The binder covered a face of a NIPSNAP domain-containing protein from Chloroflexota where helices lie beside strands, presenting nonpolar side chains among charged ones. It was a minibinder of 64 residues with three helices.

Target sequence: MAILQRRIFYGKVGKGAELIEHVRRMDAIMTDHGVVNSMKVLSDFNSGRTDRTDRIVVEFRYDSLSDMESVETQMLTEPGSQKDFDEFVAGLGELIHHSEVEHWRLHS

Starting binder sequence: SSEEEDSRIHALAMDYLFFGPRFAPPGSDEEVRDIFERAAELFKRRGEDKLLARLKKLMPRFLR

The two are predicted to dock like this:
């Protein structure tokens, strides 16, 4: 069963544009280390909700739970990608005040 | 089912390994320890030695 993972980053006040640029590095790191990915970066548009300002959603689609686990294990355990991702996470810490993750089953 | 619970434990452990305590969902020391102990058992059962090693390195940081 296909899985949609949403990583939700709550940017510090006024950091939304910088956060968008920063999360695009995640795609570059995965690509540089041979990880095929389906990453999409989303920001709120015309919702009328003030709690969505500077909030950035990053989505990944996986063909299965095993596929998701394999990709994440590769990113955490390959020395080059691990180092690059650790640096990415450190930079993320300057831009967000918290984050969430959601895992969705795709029914169809 | 135990498969769904294993998946939940795996996902929580991966979040802790990716983001550490700074951005991981907060929990009590008992809850965090339970997740790590169950994740360690799961990684052993699956032969995920590199993940297990990383998890063991991070345990003191979450259980202070």
């Amino acid at each position: 069963m296909a899985i949609l993972q949403r990583r939700i980053f709550y940017g510090k006040v006024g950091k939304g544009a910088e956060l968008i640029e920063h999360v695009r590095r995640m795609d570059a790191i995965m690509t540089d280390h041979g990880v095929v990915n389906s990453m999409k970066v989303l920001s709120d548009f015309n919702s009328g909700r003030t709690d969505r300002t500077d909030r950035i959603v990053v989505e990944f689609r996986y063909d299965s739970l095993s596929d998701m686990e394999s990709v994440e294990t590769q990113m955490l355990t390959e020395p080059g990608s691990q180092k690059d991702f650790d640096e990415f996470v450190a930079g993320l810490g300057e831009l967000i005040h918290h984050s969430e993750v959601e895992h969705w089953r795709l029914h169809s | 089912s135990s498969e769904e619970e294993d998946s939940r434990i795996h996902a929580l452990a991966m979040d802790y390994l990716f983001f550490g305590p700074r951005f991981a969902p907060p929990g009590s020391d008992e809850e965090v320890r339970d997740i790590f102990e169950r994740a360690a058992e799961l990684f052993k059962r699956r032969g995920e030695d590199k993940l297990l090693a990383r998890l063991k390195k991070l345990m003191p940081r979450f259980l202070r």

All structures were modeled, and every effect on binding is a prediction drawn from them, not a measurement.

At the start, the binder's first helix and the following loop lay across target F9, L76, F85, V89 and I96, while its third helix met target T73, L76, T77 and Q82. Binder E4, D15 and R46 formed salt bridges with target R105, R7 and E69, respectively. Each variant was built on the running best and compared with it, and its changes were carried forward only if it ranked higher.

## Variant 1: E48L

Binder E48, in a loop, only grazed target T73. With leucine there, the design ranked lower. The model could not place this binder with confidence, so contacts offered no explanation.

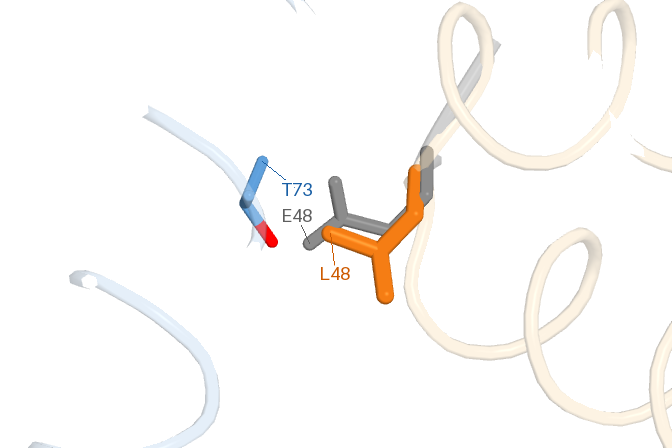
E48L beside target T73, with the old side chain gray, the new one orange and target residues blue. Dashes in these pictures mark polar contacts in a single prediction; the discussion ignores those that don't recur across predictions.

## Variant 2: M14V/K50N

M14, on the binder's first helix, lay against target E72, T73 and L76, while K50, on the third, touched target T77. The pair was predicted to destabilize the complex. N50 still met T77, but V14 lost T73, and binder F18 lost target E72. Short, branched valine may have lacked methionine's reach, though the two changes were not separated.

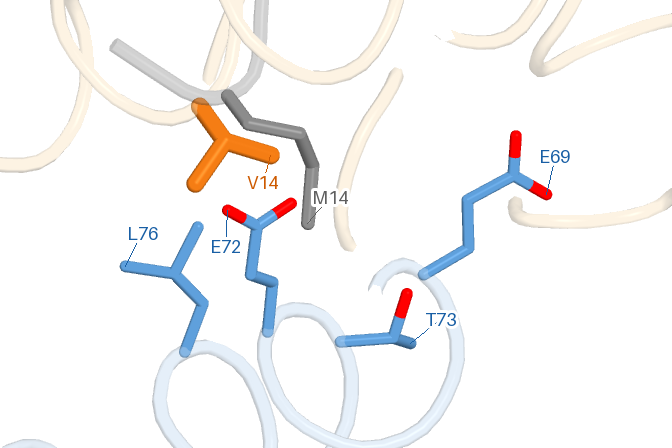
M14V with target E69, E72, T73 and L76.

## Variant 3: L17I

Binder L17 rested on target L76 from the first helix. Its isomer ranked lower. I17 kept that contact and binder S7 gained a hydrogen bond to target E69, but binder F18 slipped off target E72. Branching close to the backbone probably disturbed the neighboring packing.

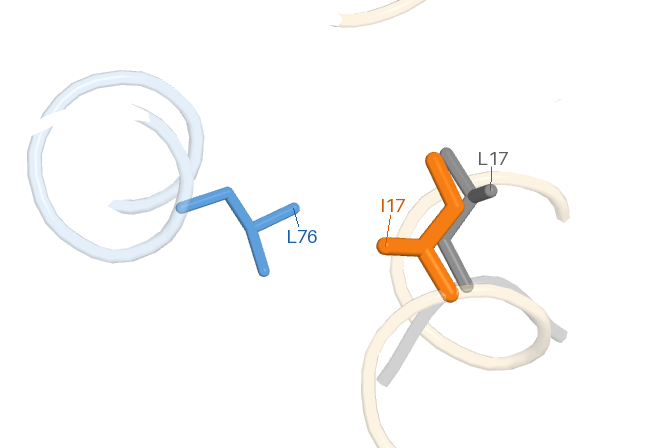
L17I next to target L76.

## Variant 4: D15A/R46Q

Binder D15, on the first helix, paired with target R7, and R46, on the second, with target E69. This variant ranked far lower, and no reliable pose emerged. Removing both charges plausibly cost the binder anchors that set its orientation, but the share of each was unknown.

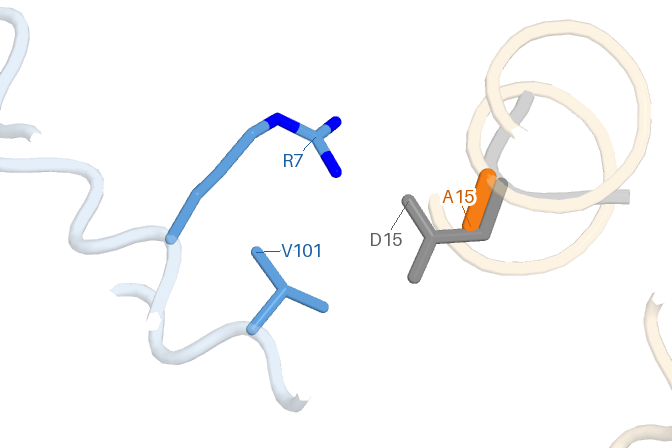
D15A with target R7 and V101, the variant superimposed on the earlier design's pose.

## Variant 5: M14L

Binder M14 spanned target E72, T73 and L76. Leucine in its place was predicted to destabilize the complex. Like valine, it kept E72 and L76 but missed T73. This single change suggested that methionine's length and flexibility mattered beyond being nonpolar.

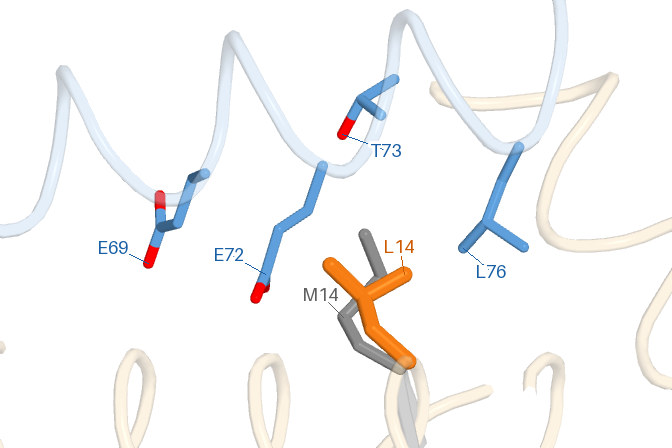
M14L among target E69, E72, T73 and L76.

## Variant 6: V32R

V32, on the binder's second helix, had no lasting contact with the target. The ranking stayed about level. Arginine made no steady contact either, which probably explained why the added charge mattered so little.

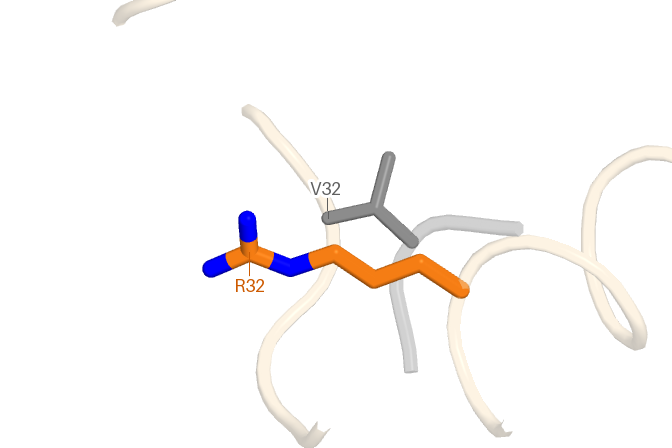
V32R, with no target residue near enough to draw.

## Variant 7: H10W

H10, on the binder's first helix, leaned on target E69. Tryptophan was predicted to stabilize the complex greatly, and this variant became the running best. W10 kept the E69 contact and added a hydrogen bond to target E72. The indole likely suited this acidic patch by offering both a broad packing face and an NH donor.

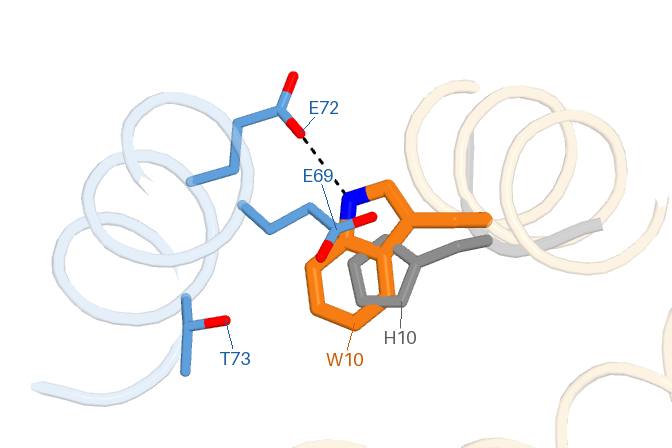
H10W with target E69, E72 and T73.

## Variant 8: L17I/F23L

Binder L17 touched target L76. F23, in the loop after the first helix, covered target L92, G93 and I96, with a backbone hydrogen bond to target S99. The variant ranked below the running best. I17 kept L76, but L23 retained only G93 and I96; binder F18 lost target E72, and binder F19 lost target V89. Leucine probably filled less space than the ring, although L17I had already ranked lower alone and could account for the drop.

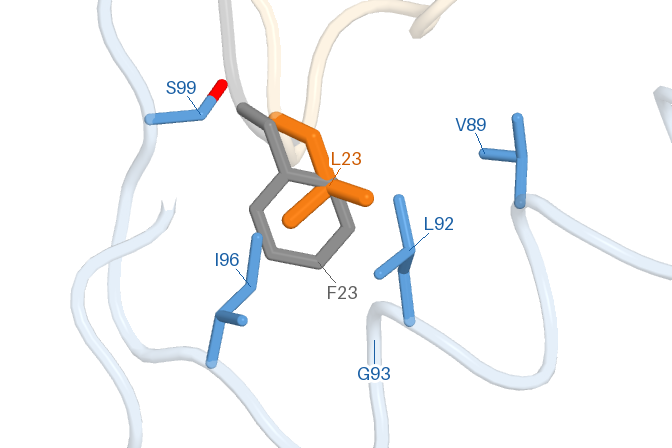
F23L with target V89, L92, G93, I96 and S99.

## Variant 9: R22Y/R46E

Binder loop residue R22 lay on target G93 and hydrogen-bonded to its backbone, while binder R46 bridged to target E69. A large destabilization was predicted. Y22 reached target V89, G93 and I96 and made backbone hydrogen bonds with S99, but E46 had no steady partner. Binder W10 lost its bond to target E72, and binder F23 lost target L92 and I96. Reversing the charge facing E69 may have hurt, as may tyrosine competing for F23's place.

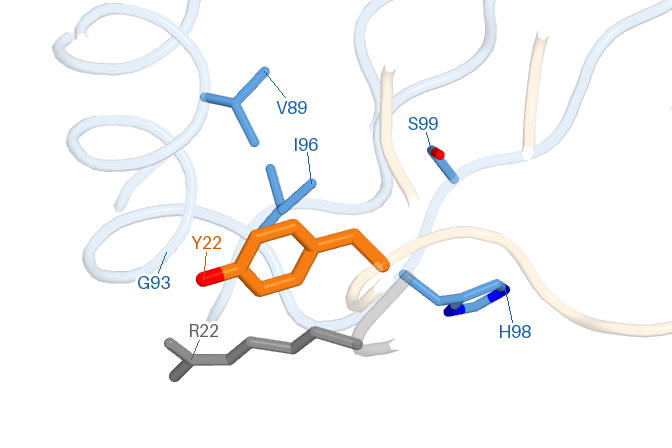
R22Y with target V89, G93, I96, H98 and S99.

## Variant 10: K50Q/R61E

On the binder's third helix, K50 touched target T77 and R61 made no steady target contact. The pair ranked higher and joined W10 in the running best. Q50 still touched T77, E61 stayed clear, and binder R54 lost a salt bridge with target D86. These contacts did not explain the gain, and neither change could be credited alone.

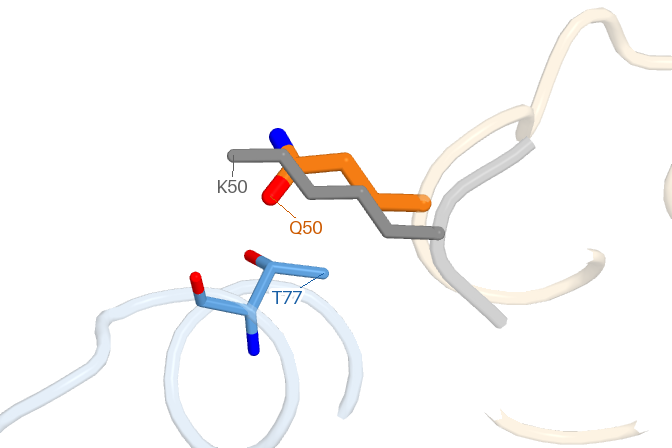
K50Q beside target T77.

## Variant 11: F19W/R54Q

F19, on the binder's first helix, sat among target R7, F9, V89 and L92. R54, on the third, touched target L76 and Q82 and hydrogen-bonded to the L76 backbone. Together the changes were predicted to destabilize the complex. Q54 kept both L76 interactions and hydrogen-bonded to Q82. W19 additionally reached target F85 and F88, but binder F23 lost target L92, so the larger ring may have crowded its neighbor.

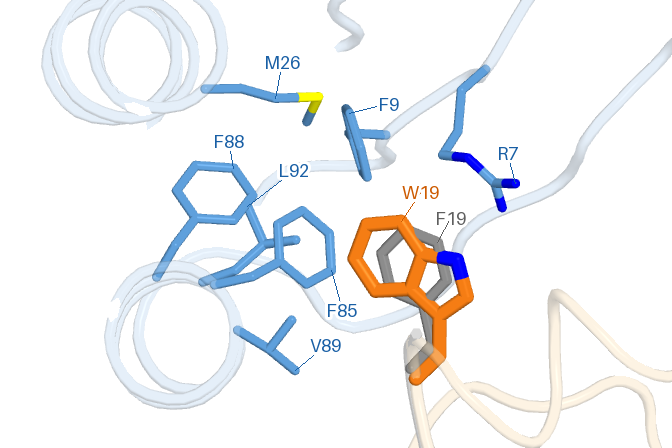
F19W with target R7, F9, M26, F85, F88, V89 and L92.

## Variant 12: S1P/R54Q

S1, at the binder's tip, had no steady target contact; binder R54 met target L76 and Q82. The predicted stability was essentially unchanged. P1 stayed clear, and Q54 kept only the hydrogen bond to the L76 backbone. Glutamine thus seemed tolerable, pointing to F19W as the likelier cost in variant 11.

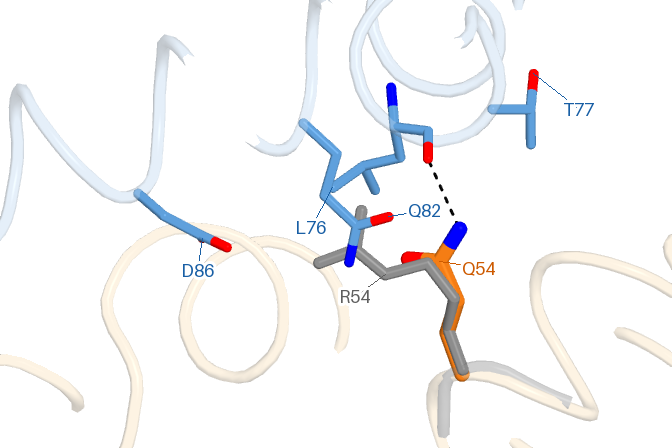
R54Q with target L76, T77, Q82 and D86.

## Variant 13: F18H/F23Y

F18, on the binder's first helix, packed against target E72, M75, L76 and F85, and binder F23 against target V89, L92, G93 and I96. The design fell far down the ranking. H18 kept only L76 and F85. Y23 made hydrogen bonds involving target G93 and S99, while binder F19, R22 and L51 each lost some packing. A smaller, polar ring at 18 probably suited its largely nonpolar site poorly, but tyrosine may have contributed.

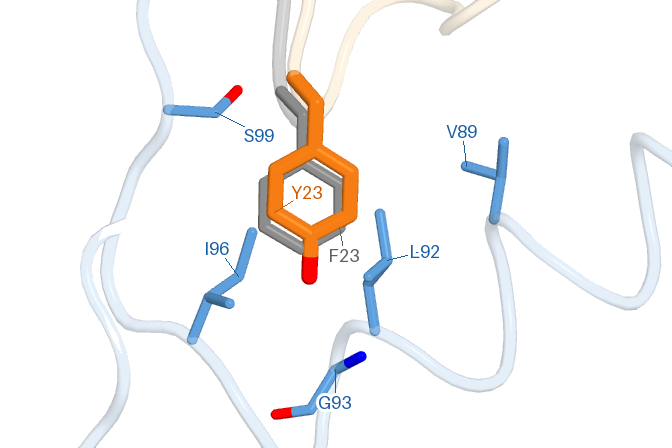
F23Y with target V89, L92, G93, I96 and S99.

## Variant 14: F19W/K56N

Binder F19 occupied the site lined by target R7, F9, V89 and L92, while K56, on the third helix, had no steady target partner. This combination ranked lower. W19 again added target F85 and F88, and N56 remained out of contact. Tryptophan was the likelier cause: touching more residues need not mean fitting better.

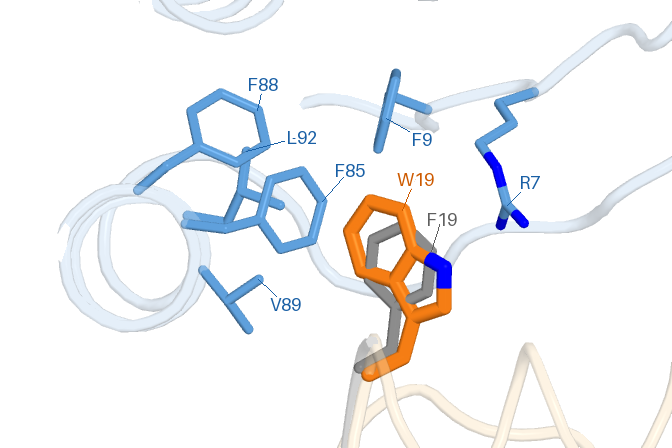
F19W with target R7, F9, F85, F88, V89 and L92.

## Variant 15: A11I/F19W

A11, on the binder's first helix, just brushed target H103, and binder F19 met target R7, F9, V89 and L92. The model predicted a less stable complex. I11 packed against target M68 and H103, and W19 added target F88. Although never tested alone, F19W had now ranked lower with three different partners, suggesting that it was too bulky.

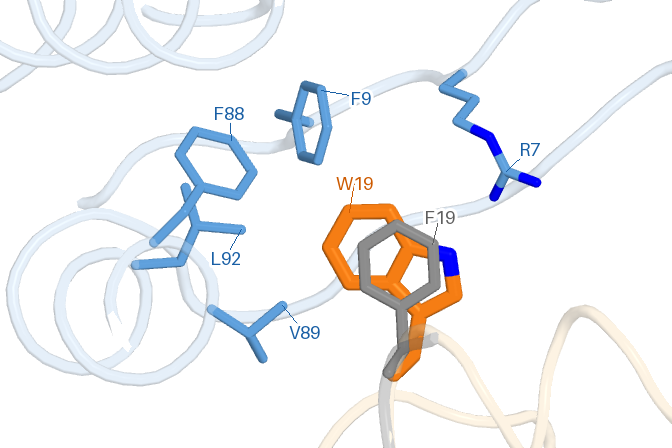
F19W with target R7, F9, F88, V89 and L92.

## Variant 16: S7F/W10K

On the binder's first helix, S7 skimmed target L65, while W10 lay on target E69 and hydrogen-bonded to E72. The result ranked much lower. F7 packed on target L65 and M68. K10 formed a salt bridge with E69 and a hydrogen bond to target T73, but none to E72, and binder E48 came close to the like-charged E69. Given the earlier gain from H10W, losing the indole was probably costly, though S7F could also have mattered.

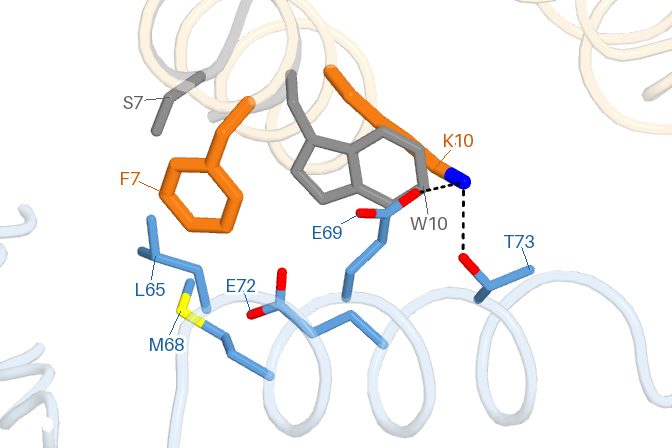
W10K and S7F with target L65, M68, E69, E72 and T73.

## Variant 17: F19I/R54E

Binder F19 contacted target R7, F9, V89 and L92, and binder R54 held target L76 and Q82. These changes were predicted to destabilize the complex severely. I19 kept only F9, and E54 merely grazed Q82. Isoleucine likely underfilled the site, while glutamate could not donate a hydrogen bond to the L76 backbone; either could have driven the fall.

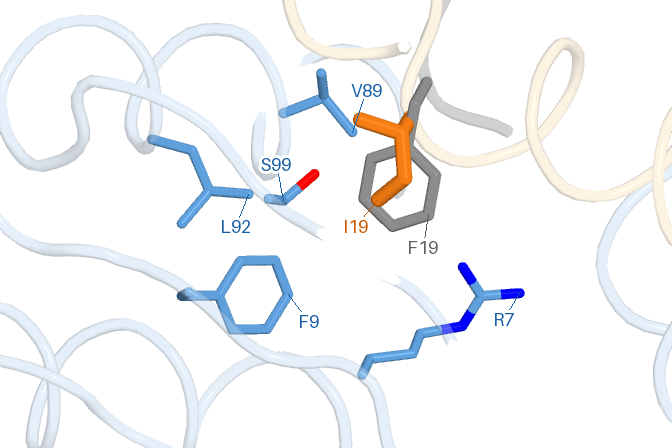
F19I with target R7, F9, V89, L92 and S99.

## Variant 18: R64Q

R64, the binder's last residue, made no persistent target contact. Glutamine left the ranking much as it was. It too stayed off the target, so the charge here appeared unimportant.

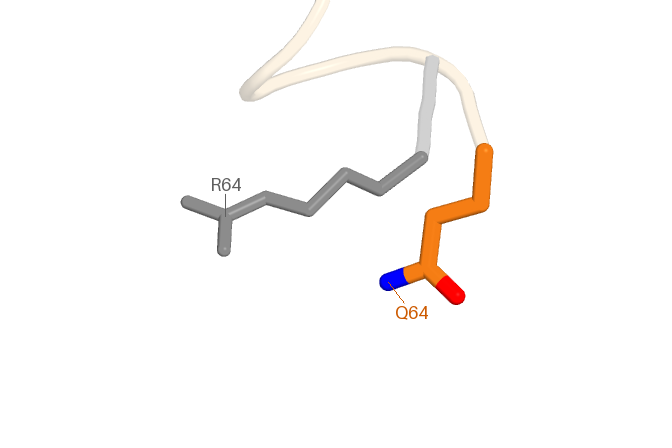
R64Q, too far from the target for any of its residues to be drawn.

## Variant 19: A11Q/R54L

Binder A11 lightly touched target H103, and binder R54 met target L76 and Q82, bonding to the L76 backbone. The variant ranked lower. Q11 packed on target M68 and H103 and hydrogen-bonded to E72 and H103. L54 kept only the L76 packing, and binder F19 lost target F9 and L92. The missing backbone bond, or a helix displaced by Q11, may have outweighed the new contacts.

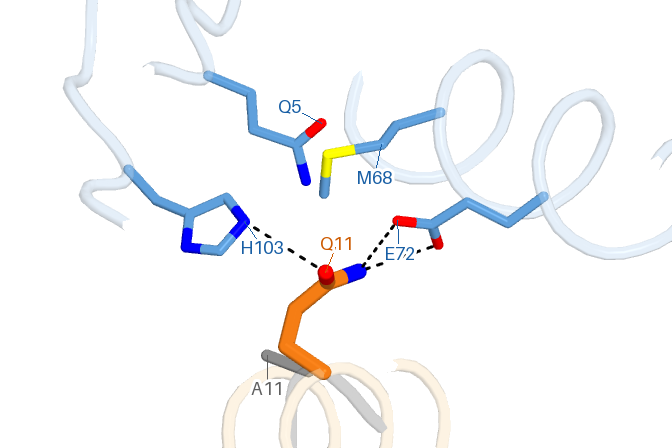
A11Q with target Q5, M68, E72 and H103.

## The final design and what the target favors

The overall best was variant 10, carrying H10W/K50Q/R61E. It ranked far higher than the start, and its interface was predicted with confidence.

Final binder sequence: SSEEEDSRIWALAMDYLFFGPRFAPPGSDEEVRDIFERAAELFKRRGEDQLLARLKKLMPEFLR

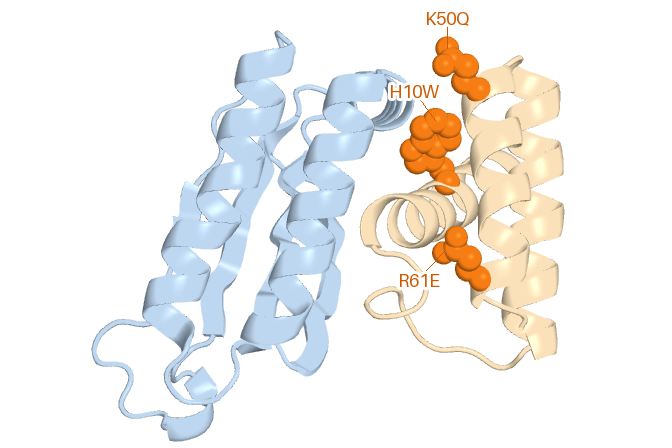
The final complex, target pale blue and binder pale orange, with side chains that differ from the start as orange spheres.

The predictions favored a closely fitted nonpolar core on the binder: methionine at 14 and leucine at 17 over target L76, supported by L51, and phenylalanines at 18, 19 and 23 against target F85, F9 and I96, respectively, and their neighbors. Tryptophan at binder position 10, against target E69 and E72, gave the clearest gain.

Around that core, the top-ranked model kept binder E4 and D15 opposite target R105 and R7, and binder R46 opposite target E69. Binder R22 and R54 bonded to the target backbone at G93 and L76; at 54, glutamine also appeared to serve as a donor. Q50 and E61 were favored as a pair, for unclear reasons.

The predictions argued against shorter side chains at binder 14, isoleucine at 17 and leucine at 48. Less certainly, since these came in pairs, they disfavored resizing or adding polarity to the phenylalanines, enlarging A11, replacing W10, removing the charges at 15 and 46, and losing the donor at 54.